The target was a Tox-REase-2 domain-containing protein from Streptomyces bathyalis, possibly a single domain of a longer chain. Its site was mostly helical, mixing hydrophobic and charged side chains, and the binder was a 120-residue nanobody (VHH).

Target sequence: MRVSGSPEYGVHIPRGISASNRLMVDGMRDRDGMAVEAKYVKNEGRDCYRTVDELRRAHHGESRRDFMFEKDREELVKYQAAVQHPGNSEMRGVETVTNYRDAVPYWRVMMAAYGIKGYSRYVP

Starting nanobody: EVQLAESGGGLVEPGGSLRLSCAASGRYFNFDVMGWGRQAPGKQRELVATIFSSGITFYVDSVKGRFTISRDNAKNTVYLQMNSLKPEDTAVYYCNAVNIADEEENLRSWGQGTQVTVSS

The two are predicted to dock like this:
């Protein structure tokens, strides 16, 4: 299933990490407590830096790649805060879903690096 | 199994410095991600800094500019240089390591922790 990427459900986060005390996620799955986040990739991933190979590759400061990693980091900090927030007692983790198979290991590593419980899954 | 051994913690005055080290060993010659987390009394463990095998680094805002993470890939060792320490940095600091080749439930490993106390 392709997800639009539009936020559908608000969860609590501390104010200091965002201007808001809420983070909008694309979905919540009741059976396992996963906040579901769509990570759509265009052009069948041909221009996508979200791969383990790019994480492992030494780069000079490429502004486009650096911007993408920083944007992902900012989002991952919010996911970590949401999973730990006492107001989100039914939220047990985050599931990232992507239409590009090579991005699945990227999201797995990034979530692990930021201490976020959950899964990464390919959805055609 | 992955084994993580932290060292370098201790008692320091505000404004002081400490350098933490963590050696990783076990299943892999190298790890995709290494890093540091910390847990203060009565609080949940929080991420502090991460470093990828490529040298890309990430820091939480509260330590940015004061802490520097580095790694020696040949030794599977990660370091955290902590400068301008404040009482709020007091915590047990835990090393962590991640390799994508691990099974999902074993993706991240944590060390035993080293105490850092900043007292005024």

All structures and binding effects described here were computed, and only experiments could confirm them. Residues are numbered sequentially along each chain, with no antibody numbering scheme, and every mutation was in the binder.

Round 1 combined V33D in CDR1 with T50I and S54H in CDR2. V33 had rested on target A113, T50 had grazed A113 and Y114, and S54 had hydrogen-bonded to the target's L55 backbone and touched R56. The predicted effect was strongly negative, so the starting design remained the running best. No reliable pose emerged. Burying aspartate against alanine may have been costly, though the other mutations could have contributed.

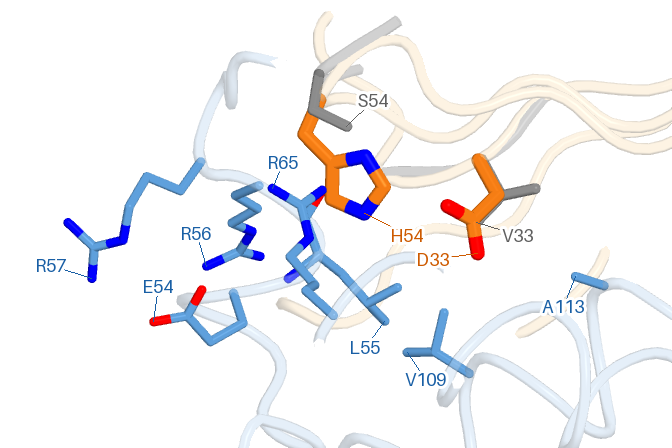
S54H and V33D overlaid on the earlier pose near target L55, R56 and A113, with old side chains gray, new ones orange and target residues blue. Throughout, dashed lines are the polar contacts of just the one model drawn; some don't hold up in repeat predictions, and the text doesn't count them.

Round 2 paired I56S in CDR2 with E105P in CDR3. I56 had lain against target F69, while E105 had no consistent partner. The modelled interface improved, and both mutations were carried forward. In a shifted pose, S56 only brushed target H59, the new proline met A112, and binder T50 and V98 settled against target Y114 and V109. Proline may have stiffened CDR3 while offering a nonpolar surface, but neither mutation was tested alone.

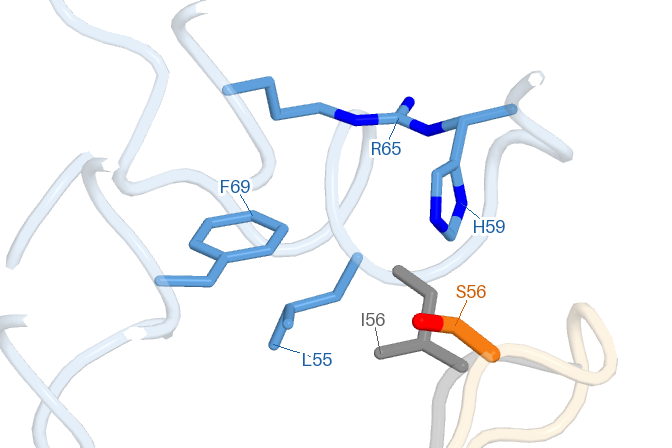
I56S with target L55, H59, R65 and F69.

Round 3 made F52L and F58Y in CDR2, where F52 had contacted target L55 and M110, and F58 had leaned on R73. The modelled interaction got stronger, making this the running best. L52 kept the old partners and added F69 and R73, while Y58 lay along the target helix at E70, R73, E74 and V77. Leucine's smaller, branched shape may have let the loop seat more closely.

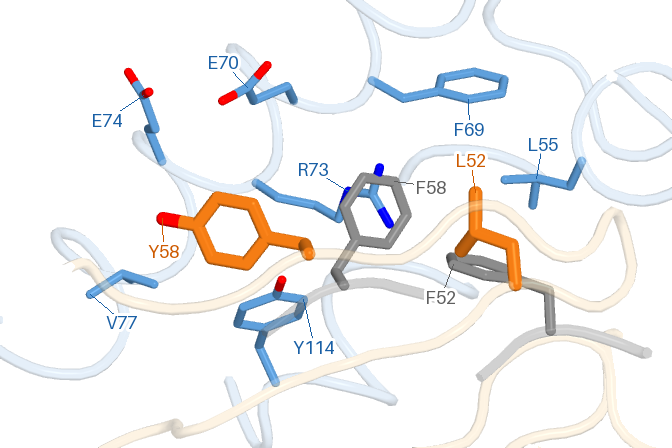
F58Y and F52L among target L55, F69, E70, R73, E74 and V77.

Round 4 tried S56I, with E103D in CDR3. By then S56 hydrogen-bonded to target R73 through both backbone and side chain, and E103 skimmed target R108. The pair was predicted to be very harmful and was dropped. I56 returned to F69 without the R73 bonds, D103 had no lasting contact, and binder T50 left target Y114. Serine's polar link to R73 was plausibly worth more than the hydrophobic contact.

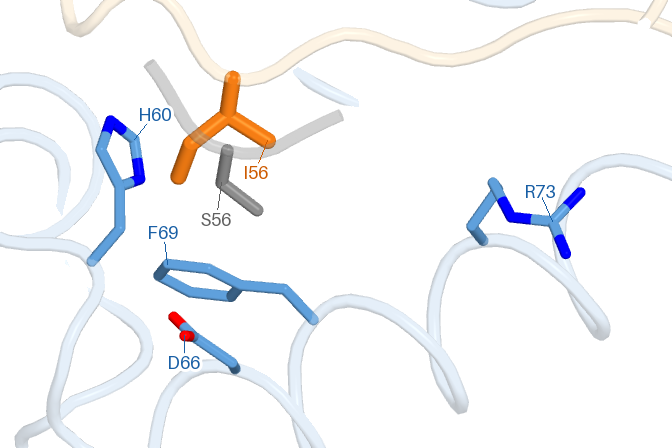
S56I with target H60, D66, F69 and R73.

Round 5 brought T50D together with A101P and P105L in CDR3. T50 had lain against target Y114 and hydrogen-bonded to it, A101 had no regular contact, and binder P105 had touched target A112. The modelled interface deteriorated sharply, leaving the running best in place. The complex had no dependable pose. A buried charge at position 50 or a loop reshaped by the relocated proline could have been responsible.

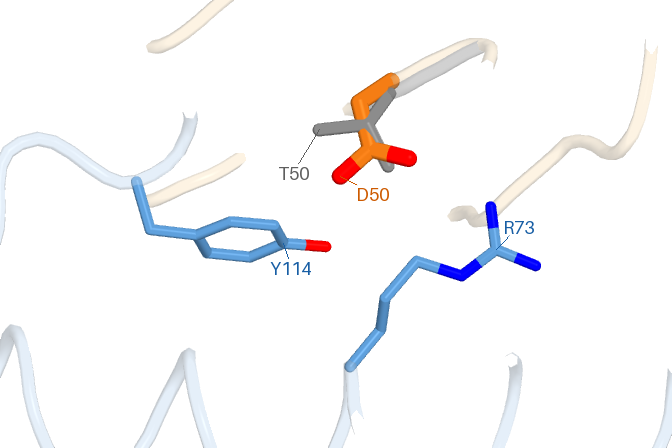
T50D overlaid on the earlier pose beside target R73 and Y114.

Round 6 altered CDR3 with N96G and V98L. N96 had hydrogen-bonded to the target's A112 backbone, and V98 had nestled against V109, A112 and A113. These mutations were predicted to be harmless, but without a gain they were not kept. G96 lost its contact and L98 only grazed target R108 and A112. The pose moved, and new hydrogen bonds from binder T50 to the target's A113 backbone and from Y58 to target Q80 perhaps compensated.

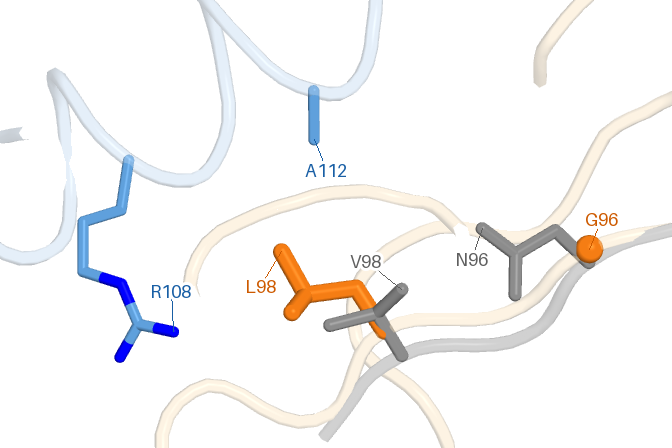
V98L and N96G near target R108 and A112, with the old binder overlaid on the new pose.

Round 7 introduced D32G and V33Y in CDR1 and S53A in CDR2. D32 had formed a salt bridge with target R56, V33 had sat on V109 and A113, and S53 had hydrogen-bonded to the L55 backbone. Predicted binding became much weaker, and the set was discarded. No trustworthy pose was found. Removing polar anchors while forcing a large ring into valine's space offered several possible causes.

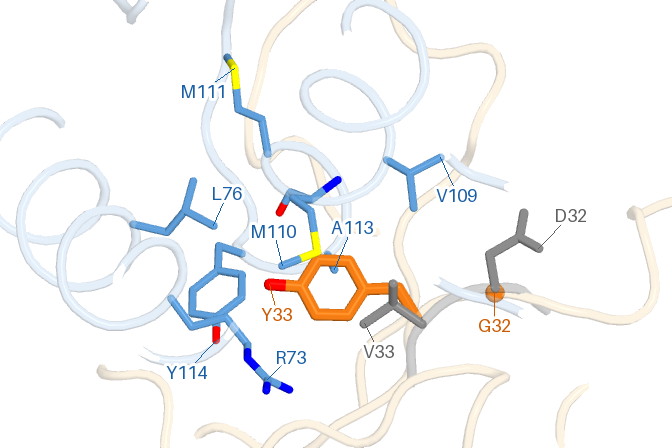
V33Y and D32G overlaid on the earlier pose, with target V109, M110, A113 and Y114.

Round 8 tested Y58F, E103G and P105L. Y58 had covered target E70, R73, E74 and V77, E103 had lightly touched target R108, and binder P105 had rested on A112. The predicted effect was neutral, and the running best stood. F58 kept the same partners, while G103 and L105 made only glancing contacts. This suggested that the ring at position 58 mattered more than its hydroxyl, and that the proline was dispensable here.

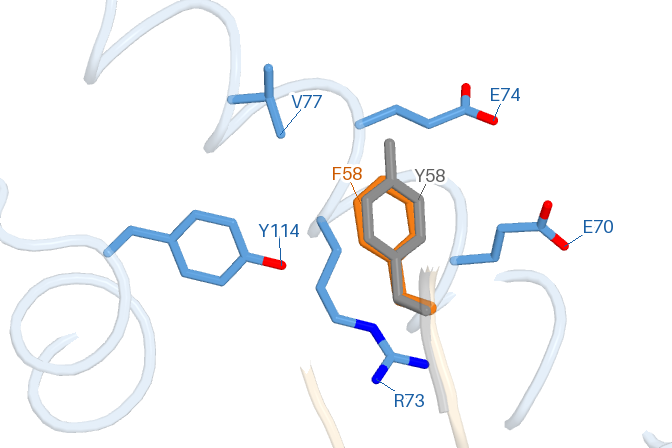
Y58F along target E70, R73, E74 and V77.

Round 9 combined Y58R with E103D, replacing the ring on the target's E70 to V77 stretch and the glutamate at the edge of target R108. The modelled interaction got far weaker, so neither was adopted. The binder could not be placed with confidence. Despite the nearby target glutamates, arginine may have been repelled by R73 and been a poor substitute for a flat ring.

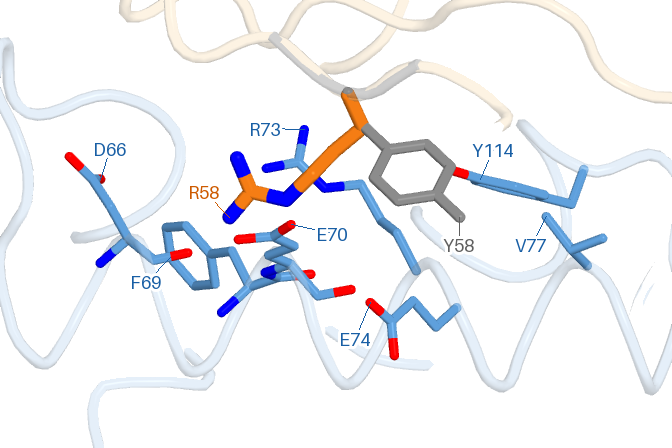
Y58R overlaid on the earlier pose near target E70, R73, E74 and V77.

Round 10 changed CDR2 through L52W and S54N. L52 had fitted among target L55, F69, R73 and M110, and S54 had hydrogen-bonded to the L55 backbone. A large deterioration of the modelled interface ruled the pair out. W52 kept L55 and M110 but traded F69 and R73 for H59 and A113, while N54 merely lay against H59. The pose shifted and binder D32 lost its salt bridge to target R56, possibly because the bulkier side chains displaced the loop.

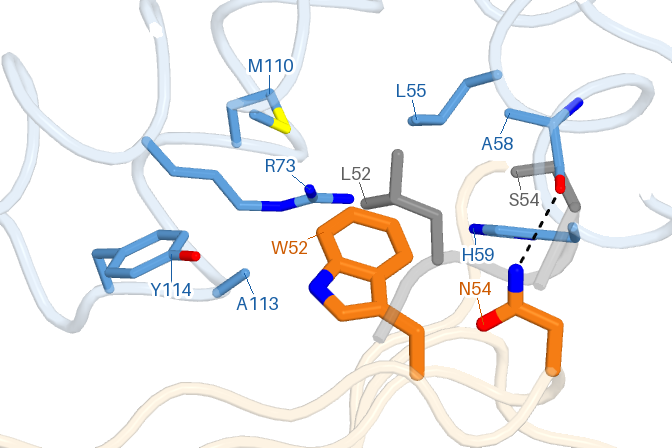
L52W and S54N with target L55, H59, R73, M110 and A113.

Round 11 made S54R, S56K and Y58H. The serines had bonded to the target's L55 backbone and R73 respectively, and Y58 had spanned E70 to V77. The predicted effect was markedly negative, and the running best was unchanged. In an altered pose, R54 and K56 formed salt bridges with target D66 and E74, but H58 retained only V77. Exposed charge pairs apparently could not replace the short hydrogen bonds and broad ring contact.

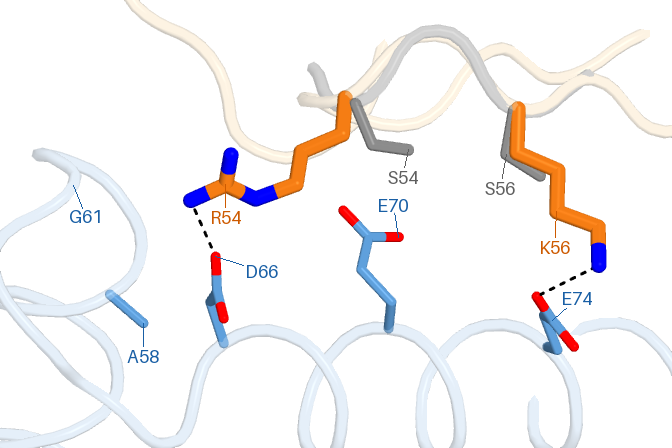
S54R and S56K near target D66, E70 and E74, with the old binder overlaid on the new pose.

Round 12 joined D32L with I100M in CDR3. D32 had paired with target R56, and I100 had sat among the target's V52, P105 and V109. This combination was predicted to be highly harmful and was set aside. It yielded no convincing pose. Leucine could not keep the salt bridge, and flexible methionine may have fitted the hydrophobic patch less well.

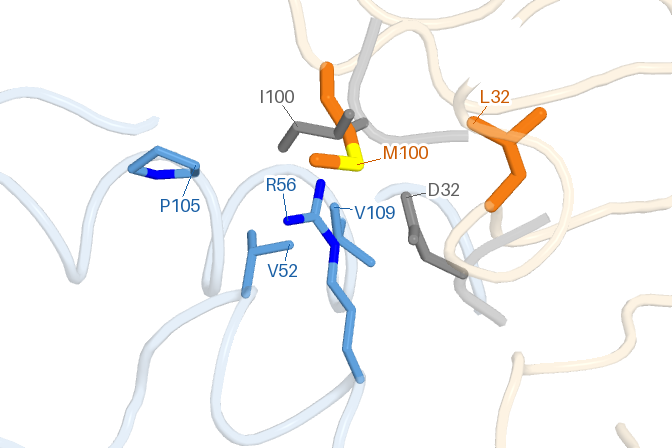
I100M and D32L with target V52, R56, P105 and V109.

Round 13 used L52T and P105L. L52 had contacted target L55, F69, R73 and M110, and the proline had met A112. The modelled interaction weakened greatly, and both were rejected. The pose was left unresolved. Since P105L had been tolerated in round 8, threonine was the likelier cause, probably being too short and polar for this pocket.

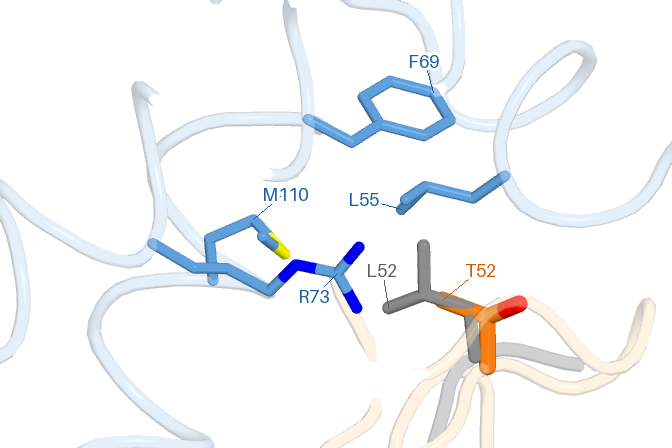
L52T overlaid on the earlier pose among target L55, F69, R73 and M110.

Round 14 combined Y28N in CDR1, T57E in CDR2 and E103D. Y28 had no stable contact, while T57 and E103 had just reached target R73 and R108 respectively. The set was predicted to be helpful and became the running best. N28 stayed clear of the target and E57 still only grazed R73, but the D103 backbone now hydrogen-bonded to target R108. Binder S53 exchanged its bond to target L55 for contact with R56. These small changes did not clearly explain the gain, although they suggested that E103D was not the main problem in rounds 4 and 9.

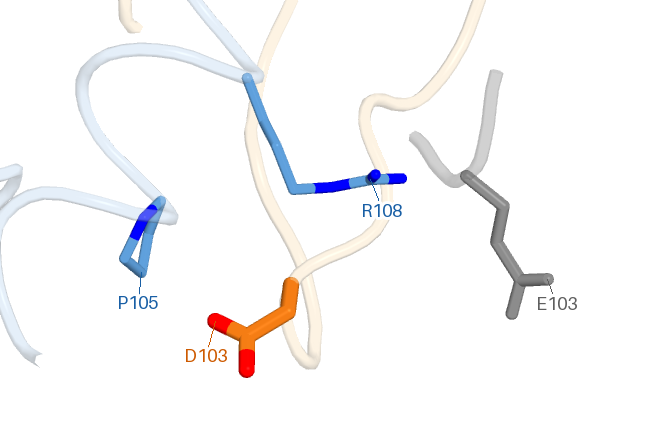
E103D beside target P105 and R108, with the old binder overlaid on the new pose.

Round 15 paired S54D with R108F in CDR3. S54 had made backbone-to-backbone hydrogen bonds with target L55 and H59, while binder R108 had no persistent partner. The predicted effect was strongly negative, and the pair was not retained. D54 touched both of serine's partners but kept a hydrogen bond only to H59, and F108 reached target A112. Binder S53 and Y58 lost target R56 and E70 respectively, so aspartate may have unsettled CDR2.

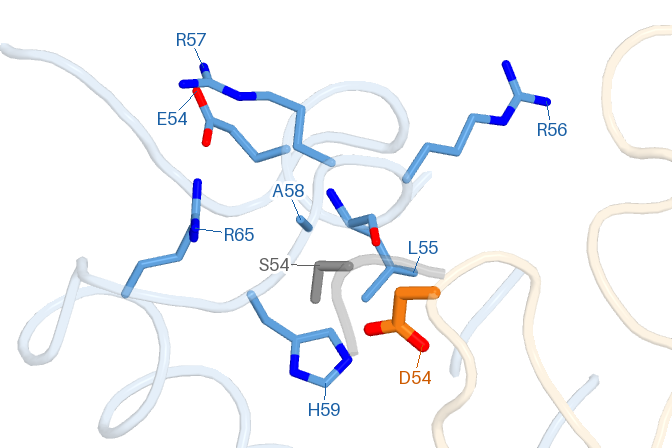
S54D with target L55, R56, A58 and H59.

The best design overall came from round 14 and carried Y28N, F52L, I56S, T57E, F58Y, E103D and E105P. Its modelled interface was confident and far better than the starting one.

Final nanobody: EVQLAESGGGLVEPGGSLRLSCAASGRNFNFDVMGWGRQAPGKQRELVATILSSGSEYYVDSVKGRFTISRDNAKNTVYLQMNSLKPEDTAVYYCNAVNIADDEPNLRSWGQGTQVTVSS

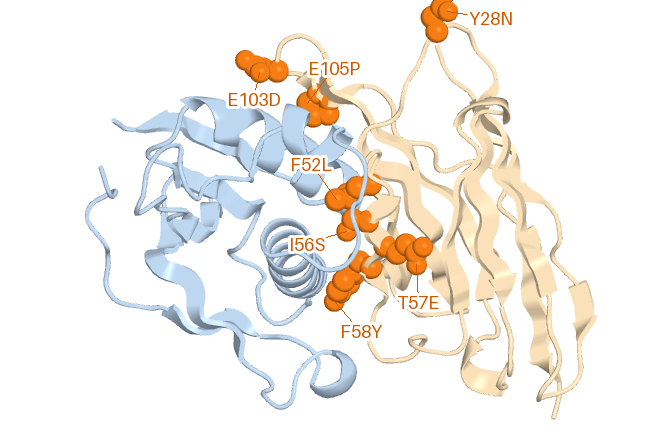
The whole final complex, with the target pale blue, the binder pale orange and side chains that differ from the start as orange spheres.

The predictions favored a close-fitting CDR2: a medium hydrophobic side chain such as L52 among target L55, F69, R73 and M110, and a tyrosine or phenylalanine ring at 58 along E70 to V77. Around these they favored small polar residues, with T50 bonding to target R73 and Y114, S54 to the L55 and H59 backbone, and S56 to R73. Elsewhere, the best design kept acidic D32 opposite target R56, compact V33 on A113, and branched I100 against the target's V52, P105 and V109. Binder positions 96, 98, 103 and 105 appeared more forgiving.

Because mutations always came in groups, the warnings remain inferences. The predictions disfavored designs with tryptophan or threonine at 52, anything larger than serine at 54 or 56, arginine or histidine at 58, aspartate at 33 or 50, or no acid at 32. New salt bridges did not rescue a design that gave up the close fit of CDR2.